# Designing a minibinder for a MoxR-like ATPase

The target is a MoxR-like ATPase from Gammaproteobacteria.

Target sequence: MLTQQQVFSARQEVLNVHMAEAIENYLVRLVMATRHPANYDAKLAQWLTMGVSPRATIALDRCTRARAWLQGRDFVTPDDVQVMAFSVLRHRLLLSYQAQAEGVHPNQIISHLLSLVGSA

Starting binder: MSRLKKVIETIRKLFKKDPEAAPEFIEKFVAVLEGVDKASDKELKKKMKEVLKAYKKYKKKKKKKKKKKKKQ

Predicted complex (target, then binder):
Amino acid sequence: MLTQQQVFSARQEVLNVHMAEAIENYLVRLVMATRHPANYDAKLAQWLTMGVSPRATIALDRCTRARAWLQGRDFVTPDDVQVMAFSVLRHRLLLSYQAQAEGVHPNQIISHLLSLVGSA
Amino acid sequence: MSRLKKVIETIRKLFKKDPEAAPEFIEKFVAVLEGVDKASDKELKKKMKEVLKAYKKYKKKKKKKKKKKKKQ
């Protein structure tokens, strides 16, 4: 009751953190790049068997807002997105057999993805 | 101030001092927030303590490096 209400209040505050439309579009573009990597880069396409689901966009949205909130901000920045992308996307990408054989780490793939997809 | 509110405030204060801190505890924190409707007070306290524990574990690793400098 009292404890649940405090967590609920924290959730509401996190959800109220402002996210500009440009940042929302950035989240979507990152997720879609993992789903259609050949449109961005042959190397990215070579490394990924399967990109993340659209639910990863929701996870990024929530995590970036939470990062801002924990830092005492009431708005999200592109830095929040870039930092959270490593955590949120890392376990949701399906790496190709070739990427695994080459010893490519998911963080390397995410770094490459972030270099290809510009914040706008 | 309840114990859970203190835990949340402690996490916020610690993260402000180290904004590059492990993003993985942020995912755990969000998971607790997202599950609030389905969890008992006891479960929420346990889960939030686990988030704080994860952050403290990360902080312990960093503190090992810092201890070396403090002796100078």
């Amino acid at each position: 009751m009292l404890t649940q209400q405090q967590v609920f209040s924290a959730r509401q505050e996190v959800l109220n953190v402002h996210m500009a439309e440009a940042i929302e579009n950035y989240l979507v573009r990152l997720v879609m790049a993992t789903r259609h990597p050949a449109n961005y880069d042959a190397k990215l396409a070579q490394w990924l068997t399967m990109g993340v689901s659209p639910r990863a966009t929701i996870a990024l949205d929530r995590c970036t807002r939470a990062r801002a909130w924990l830092q005492g901000r009431d708005f999200v920045t592109p830095d929040d997105v870039q930092v959270m992308a490593f955590s949120v996307l890392r376990h949701r990408l399906l790496l190709s057999y070739q990427a695994q054989a080459e010893g490519v780490h998911p963080n390397q793939i995410i770094s490459h993805l972030l270099s290809l997809v510009g914040s706008a | 101030m309840s114990r859970l509110k203190k835990v949340i405030e402690t996490i916020r204060k610690l993260f402000k001092k180290d904004p590059e801190a492990a993003p993985e505890f942020i995912e755990k924190f969000v998971a607790v927030l997202e599950g609030v409707d389905k969890a008992s007070d006891k479960e929420l306290k346990k889960k939030m303590k686990e988030v704080l524990k994860a952050y403290k574990k990360y902080k312990k690793k960093k503190k090992k490096k810092k201890k070396k400098k403090k002796k100078q």

All structures and outcomes here are computed predictions, plausible but not checked by measurement.

## Helix 2 and the binder's N-terminal end

Q: What happens when the binder's leucine 33 is changed to serine and lysine 38 to asparagine?

A: Predicted affinity is much lower, and the starting binder remains the working design. Leu33, in helix 2, rests against target Ala10, Arg11 and Val14, while Lys38, in a loop, has no consistent contact. The variant cannot be placed reliably on the target. Losing the hydrophobic leucine is the likelier cause, though neither substitution is tested alone.

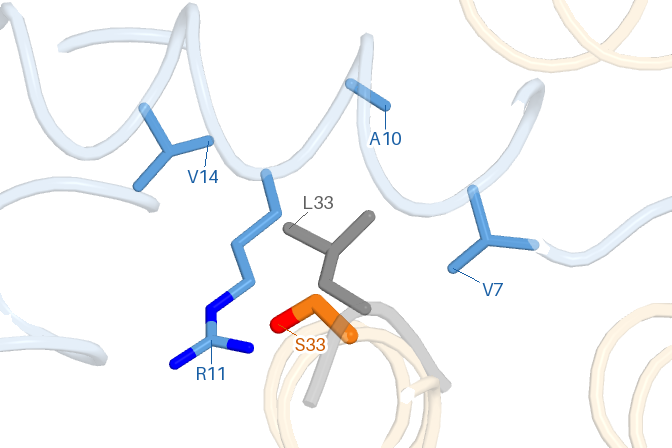
Leucine 33 to serine near target Val7, Ala10, Arg11 and Val14, with the old side chain gray, the new one orange and target residues blue. The close-ups each come from a single predicted structure, whose polar contacts are dashed; the description keeps to bonds found in a majority of the models.

Q: How does the binder fare with leucine 4 to methionine and glutamate 24 to aspartate?

A: It is expected to be a stronger binder and becomes the working design. In helix 1, Met4 gives up leucine's packing against target Thr3 and Val7. In helix 2, Asp24 keeps the salt bridge to target Arg90 and adds a hydrogen bond to Ser87. The shorter acid may fit between these partners better, but the credit cannot be divided.

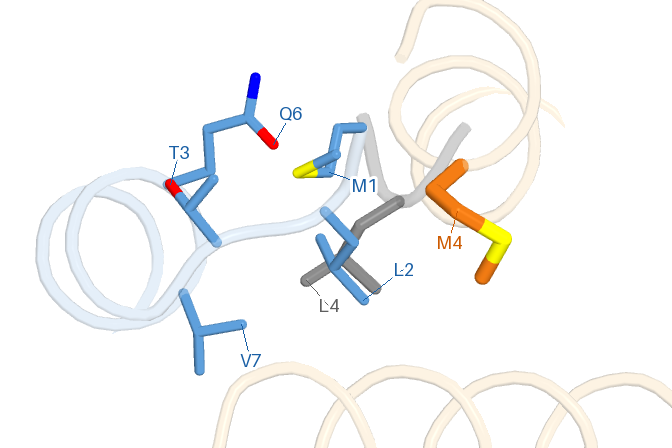
Leucine 4 to methionine beside target Met1, Leu2, Thr3, Gln6 and Val7.

Q: What is the effect of valine 36 to tyrosine, at the end of helix 2?

A: The substitution is predicted to boost binding and is carried forward. Both residues make a backbone hydrogen bond to target Gln4 and lie against Gln4, Val7, Phe8 and Arg11. The ring may cover this patch more fully. Contacts also shift elsewhere, including a new backbone hydrogen bond between binder Lys16 and target Leu70.

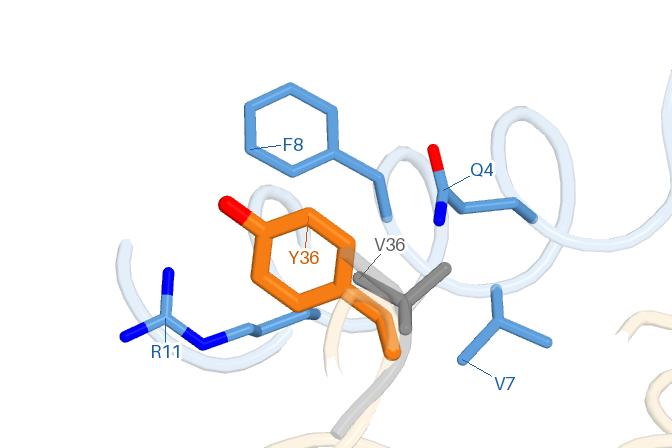
Valine 36 to tyrosine with target Gln4, Val7, Phe8 and Arg11.

## The loops and their neighboring helices

Q: What follows from aspartate 18 to leucine together with phenylalanine 29 to leucine?

A: The pair is predicted to be strongly deleterious and is dropped. The backbone of Asp18, in a loop, hydrogen-bonds to target Gln71, and Phe29, in helix 2, sits against target Trp69 and Leu70. No dependable pose emerges for the variant. Either a disturbed loop or the missing aromatic ring could be responsible.

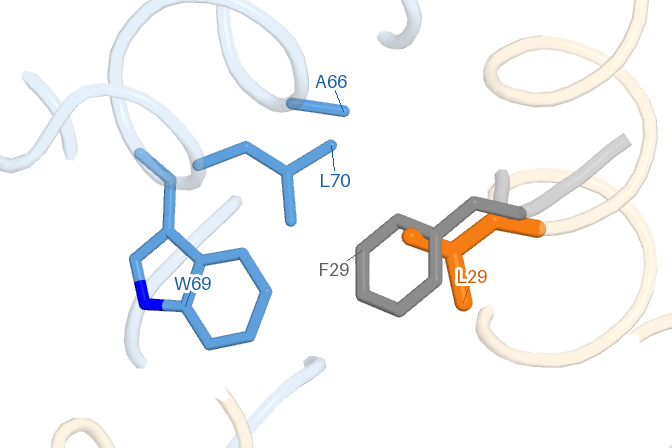
Phenylalanine 29 to leucine near target Ala66, Trp69 and Leu70.

Q: Suppose tyrosine 36 goes back to valine while aspartate 41, in helix 3, becomes glycine?

A: This variant is inferior by the score, so the working design stands. Val36 touches the same target residues but loses the backbone hydrogen bond to Gln4. Gly41 only grazes target Thr3 and Gln4, whereas aspartate lies against Thr3 and hydrogen-bonds to the Gln4 backbone. Glycine can also loosen a helix, although the two substitutions are not separated here.

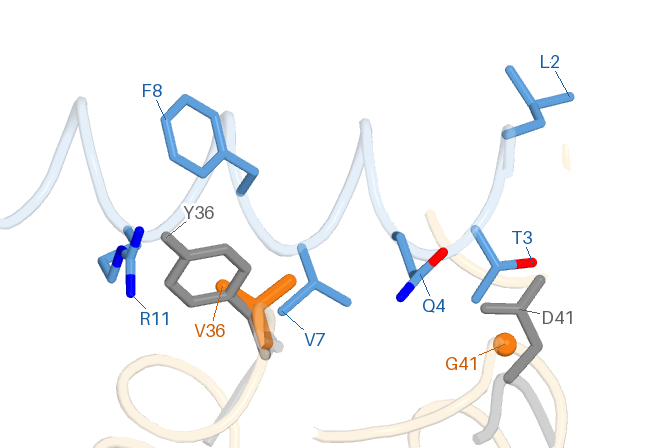
Tyrosine 36 to valine and aspartate 41 to glycine with target Thr3, Gln4, Val7, Phe8 and Arg11.

## Helices 1 and 2

Q: What does phenylalanine 15 to tyrosine do in helix 1?

A: Predicted affinity is higher, making this the new working design. Phe15 leans on target Leu70, while Tyr15 packs against and hydrogen-bonds to target Arg67 and Gln71. The added hydroxyl plausibly suits these polar neighbors. Binder Arg12 also gains a hydrogen bond to the backbone of target Leu70.

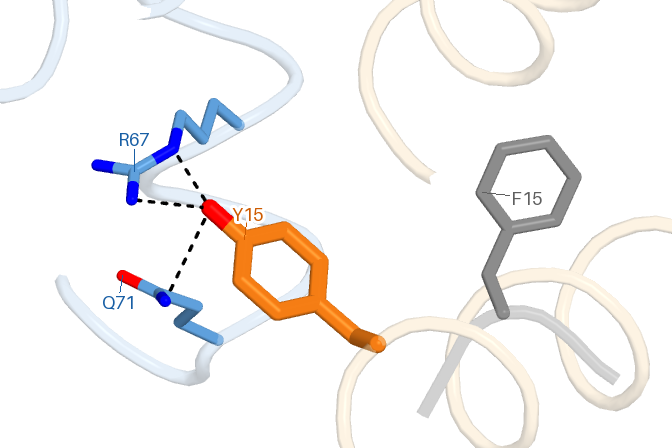
Phenylalanine 15 to tyrosine with target Arg67 and Gln71, the old binder overlaid on the new pose.

Q: How does aspartate 24 to arginine turn out?

A: The variant is expected to be a weaker binder and is set aside. Asp24 bonds to target Ser87 and Arg90, and arginine trades those interactions for a positive charge close to Arg90. Repulsion is the likely explanation. Binder Tyr15 loses its hydrogen bonds too.

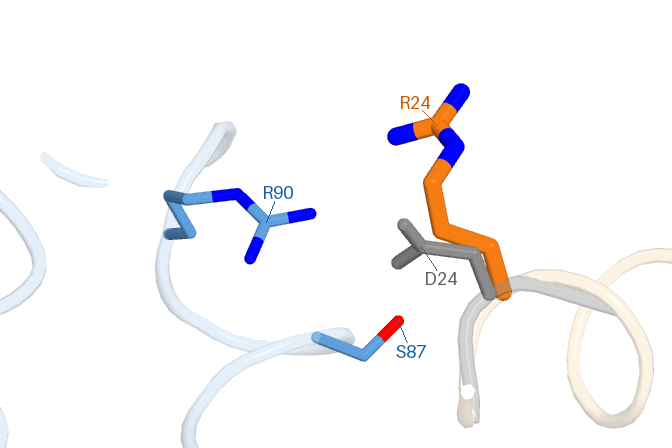
Aspartate 24 to arginine beside target Ser87 and Arg90.

Q: What about leucine 33 to aspartate combined with glutamate 34 to threonine?

A: Together they are predicted to diminish binding sharply, and neither is kept. Leu33 packs against target Arg11 and Val14, and Glu34 forms salt bridges with target Arg11 and Arg62. The variant has no trustworthy pose. Both variants with a polar residue at 33 fare badly, which suggests a need for hydrophobicity, but each carries another substitution.

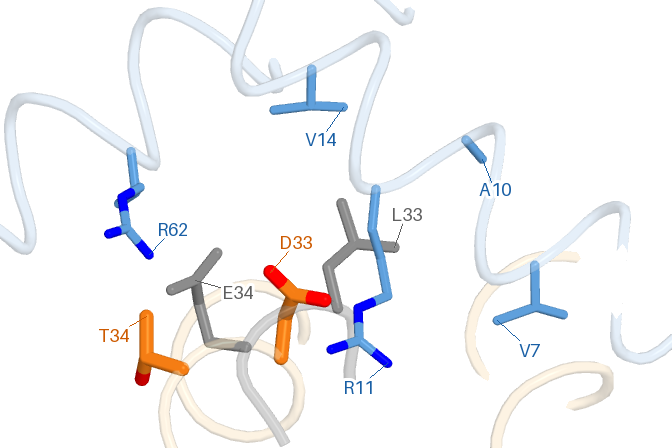
Leucine 33 to aspartate and glutamate 34 to threonine near target Ala10, Arg11, Val14 and Arg62.

Q: What results from tyrosine 15 to phenylalanine plus glutamate 27 to alanine?

A: By the score this variant is far inferior, leaving the working design unchanged. Phe15 returns to target Leu70, giving up the bonds to Arg67 and Gln71. Glu27, in helix 2, packs against target Cys63 and Val88, hydrogen-bonds to Ser87 and pairs with Arg92, while alanine scarcely reaches the surface. Phenylalanine has already compared poorly with tyrosine, and alanine's small size may add to the loss.

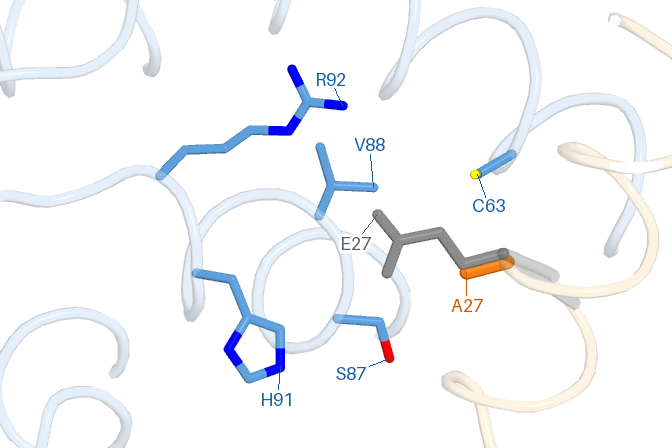
Glutamate 27 to alanine with target Cys63, Ser87, Val88 and Arg92.

## Contacts around the target's N-terminus and Leu70

Q: How do arginine 12 to glutamate and aspartate 41 to asparagine affect the design?

A: A much weaker binder is expected, so both are discarded. Arg12, in helix 1, packs against target Leu70 and hydrogen-bonds to its backbone. Glutamate cannot donate that bond and hardly makes contact. Asn41 keeps the hydrogen bond to the target's Gln4 backbone but loses the one to Thr3. Either change could account for the drop.

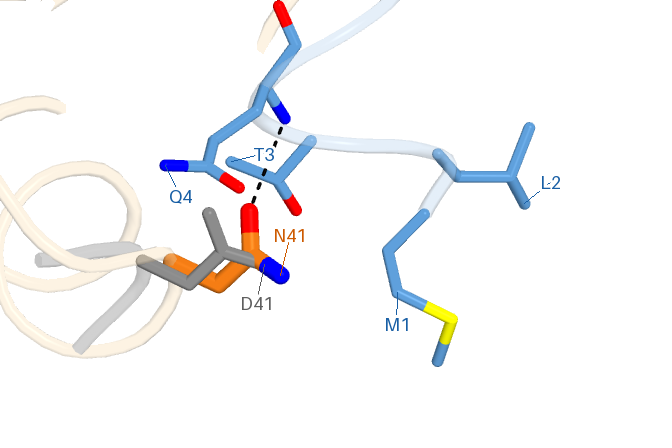
Aspartate 41 to asparagine near target Met1, Leu2, Thr3 and Gln4.

Q: What is the outcome of serine 2 to threonine with lysine 45 to leucine?

A: The pair is predicted to be neutral and is not adopted. Ser2, in the opening loop, just brushes target Gln6, whereas threonine hydrogen-bonds to it and packs against target Leu2. In helix 3, Leu45 largely loses lysine's contact with target Thr3. Gains and losses may cancel, or these positions may matter little.

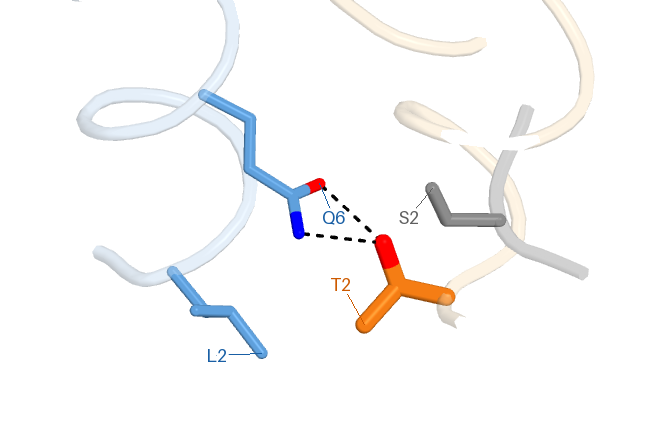
Serine 2 to threonine with target Leu2 and Gln6, the old binder overlaid on the new pose.

Q: What happens with isoleucine 8 to serine, in helix 1?

A: Predicted affinity is lower, and isoleucine stays. Ile8 rests on target Trp69, while serine makes only glancing contact with Trp69 and Leu70. A small polar side chain probably leaves this hydrophobic surface poorly covered.

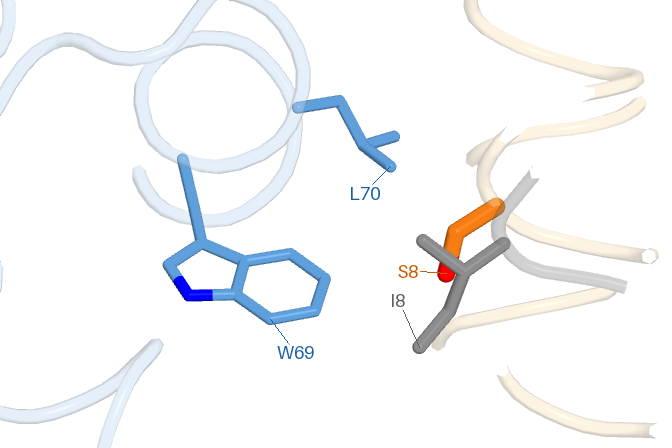
Isoleucine 8 to serine beside target Trp69 and Leu70.

Q: How does aspartate 41 to glutamine perform?

A: It is predicted to be deleterious and is not retained. Asp41 hydrogen-bonds to the backbone of target Thr3 and Gln4, but glutamine only skims Met1 and Thr3. Binder Tyr36 also loses its backbone bond to Gln4. A short, negative side chain seems best suited to the backbone NH groups at the start of this target helix, a reading consistent with the glycine and asparagine variants.

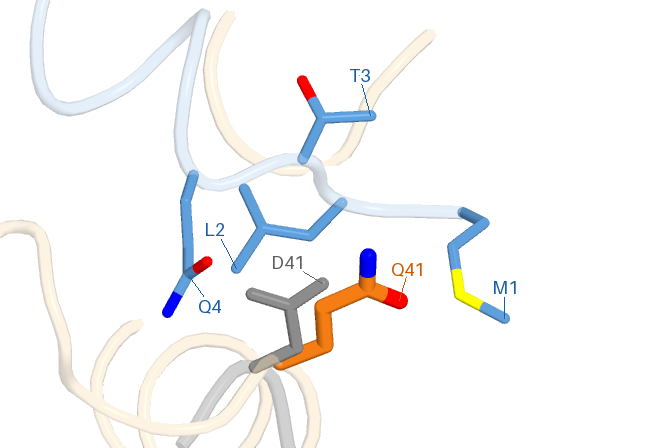
Aspartate 41 to glutamine near target Met1, Leu2, Thr3 and Gln4.

## Side chains along the paired helices

Q: What comes of glutamate 34 to asparagine?

A: This substitution is predicted to diminish binding greatly, so glutamate remains. The salt bridges to target Arg11 and Arg62 disappear, and asparagine makes only faint contact with Arg11. Position 34 appears to need negative charge, reach or both, which threonine also lacks.

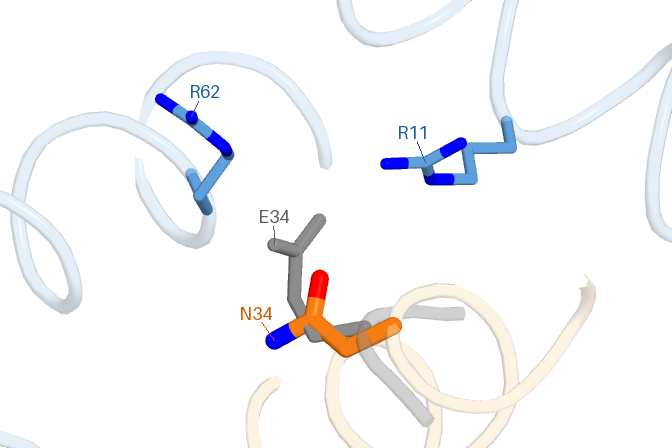
Glutamate 34 to asparagine with target Arg11 and Arg62.

Q: How does the design respond to glutamate 27 to valine along with tyrosine 36 to valine?

A: The variant is superior by the score and becomes the working design. Val27 packs against target Cys63 and Ser87, giving up glutamate's bonds to Ser87 and Arg92. Val36 keeps the backbone hydrogen bond to target Gln4 and covers much the same patch as tyrosine. Binder Met4 gains contacts with target Leu2, Gln6 and Ala10, while Tyr15 loses its hydrogen bond to Gln71. Since tyrosine was earlier favored at 36, Val27 may drive the gain by filling space that alanine cannot, but it is not tested alone.

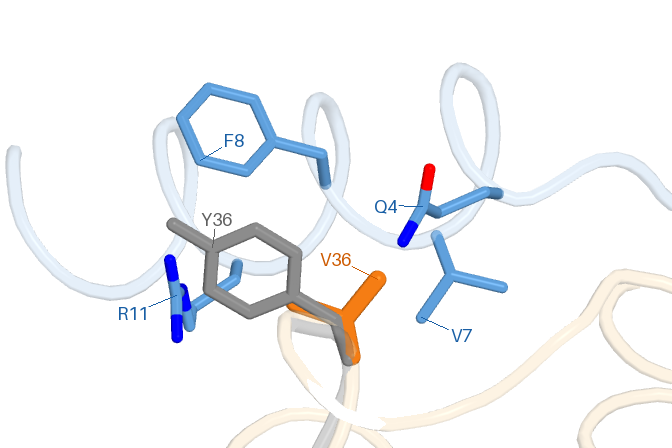
Tyrosine 36 to valine with target Gln4, Val7, Phe8 and Arg11.

Q: What does isoleucine 8 to phenylalanine do?

A: Predicted affinity falls steeply, and the substitution is rejected. Ile8 lies against target Trp69 and Leu70. The ring keeps Trp69 but leaves Leu70 for Gln6 and Ala10. Binder Met4 loses packing against target Val7 and Ala10, and Arg12 loses its bond to the Leu70 backbone. The extra bulk probably displaces helix 1.

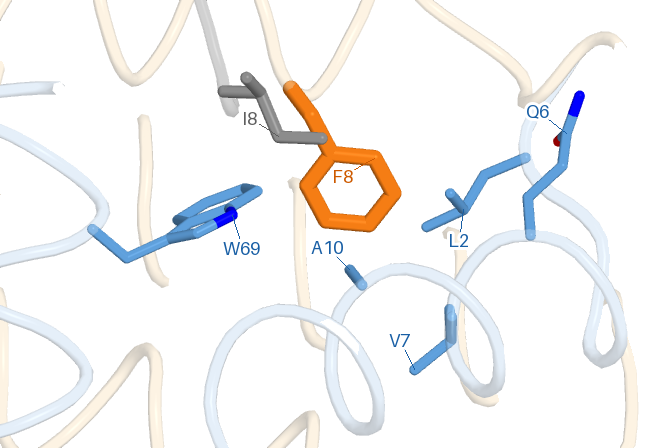
Isoleucine 8 to phenylalanine with target Gln6, Val7, Ala10 and Trp69, the old binder overlaid on the new pose.

## The whole interface

The best design overall carries leucine 4 to methionine, phenylalanine 15 to tyrosine, glutamate 24 to aspartate and glutamate 27 to valine, with position 36 back at its original valine. Its interface is modelled with confidence, and its predicted affinity is much higher than that of the starting binder.

Final sequence: MSRMKKVIETIRKLYKKDPEAAPDFIVKFVAVLEGVDKASDKELKKKMKEVLKAYKKYKKKKKKKKKKKKKQ

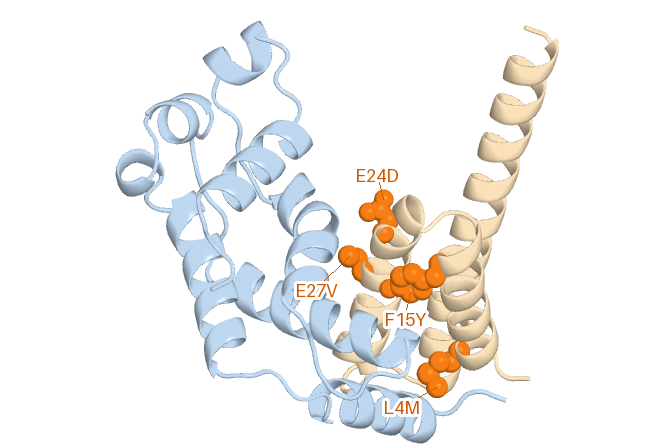
The final complex, with the target pale blue, the binder pale orange and side chains that differ from the start as orange spheres.

The predictions favor acidic binder residues at three sites: Asp24 by target Ser87 and Arg90, Glu34 by target Arg62, and Asp41 by the backbone of target Gln4. They favor medium-sized, nonpolar isoleucine at position 8, against target Trp69 and Leu70, and tyrosine at 15, beside target Gln71. Position 36 accepts valine or tyrosine, depending on the rest of the design.

Support for the binder's Met4, Arg12, Val27, Phe29 and Leu33 is less direct, because it comes from paired substitutions. It points to a hydrogen-bond donor at 12 and hydrophobic packing at the others.

The predictions argue against a positive charge at 24, against neutral replacements at 34 or 41, and against either a small polar residue or a bulky ring at 8. More tentatively, they also disfavor alanine at 27 and polar side chains at 33.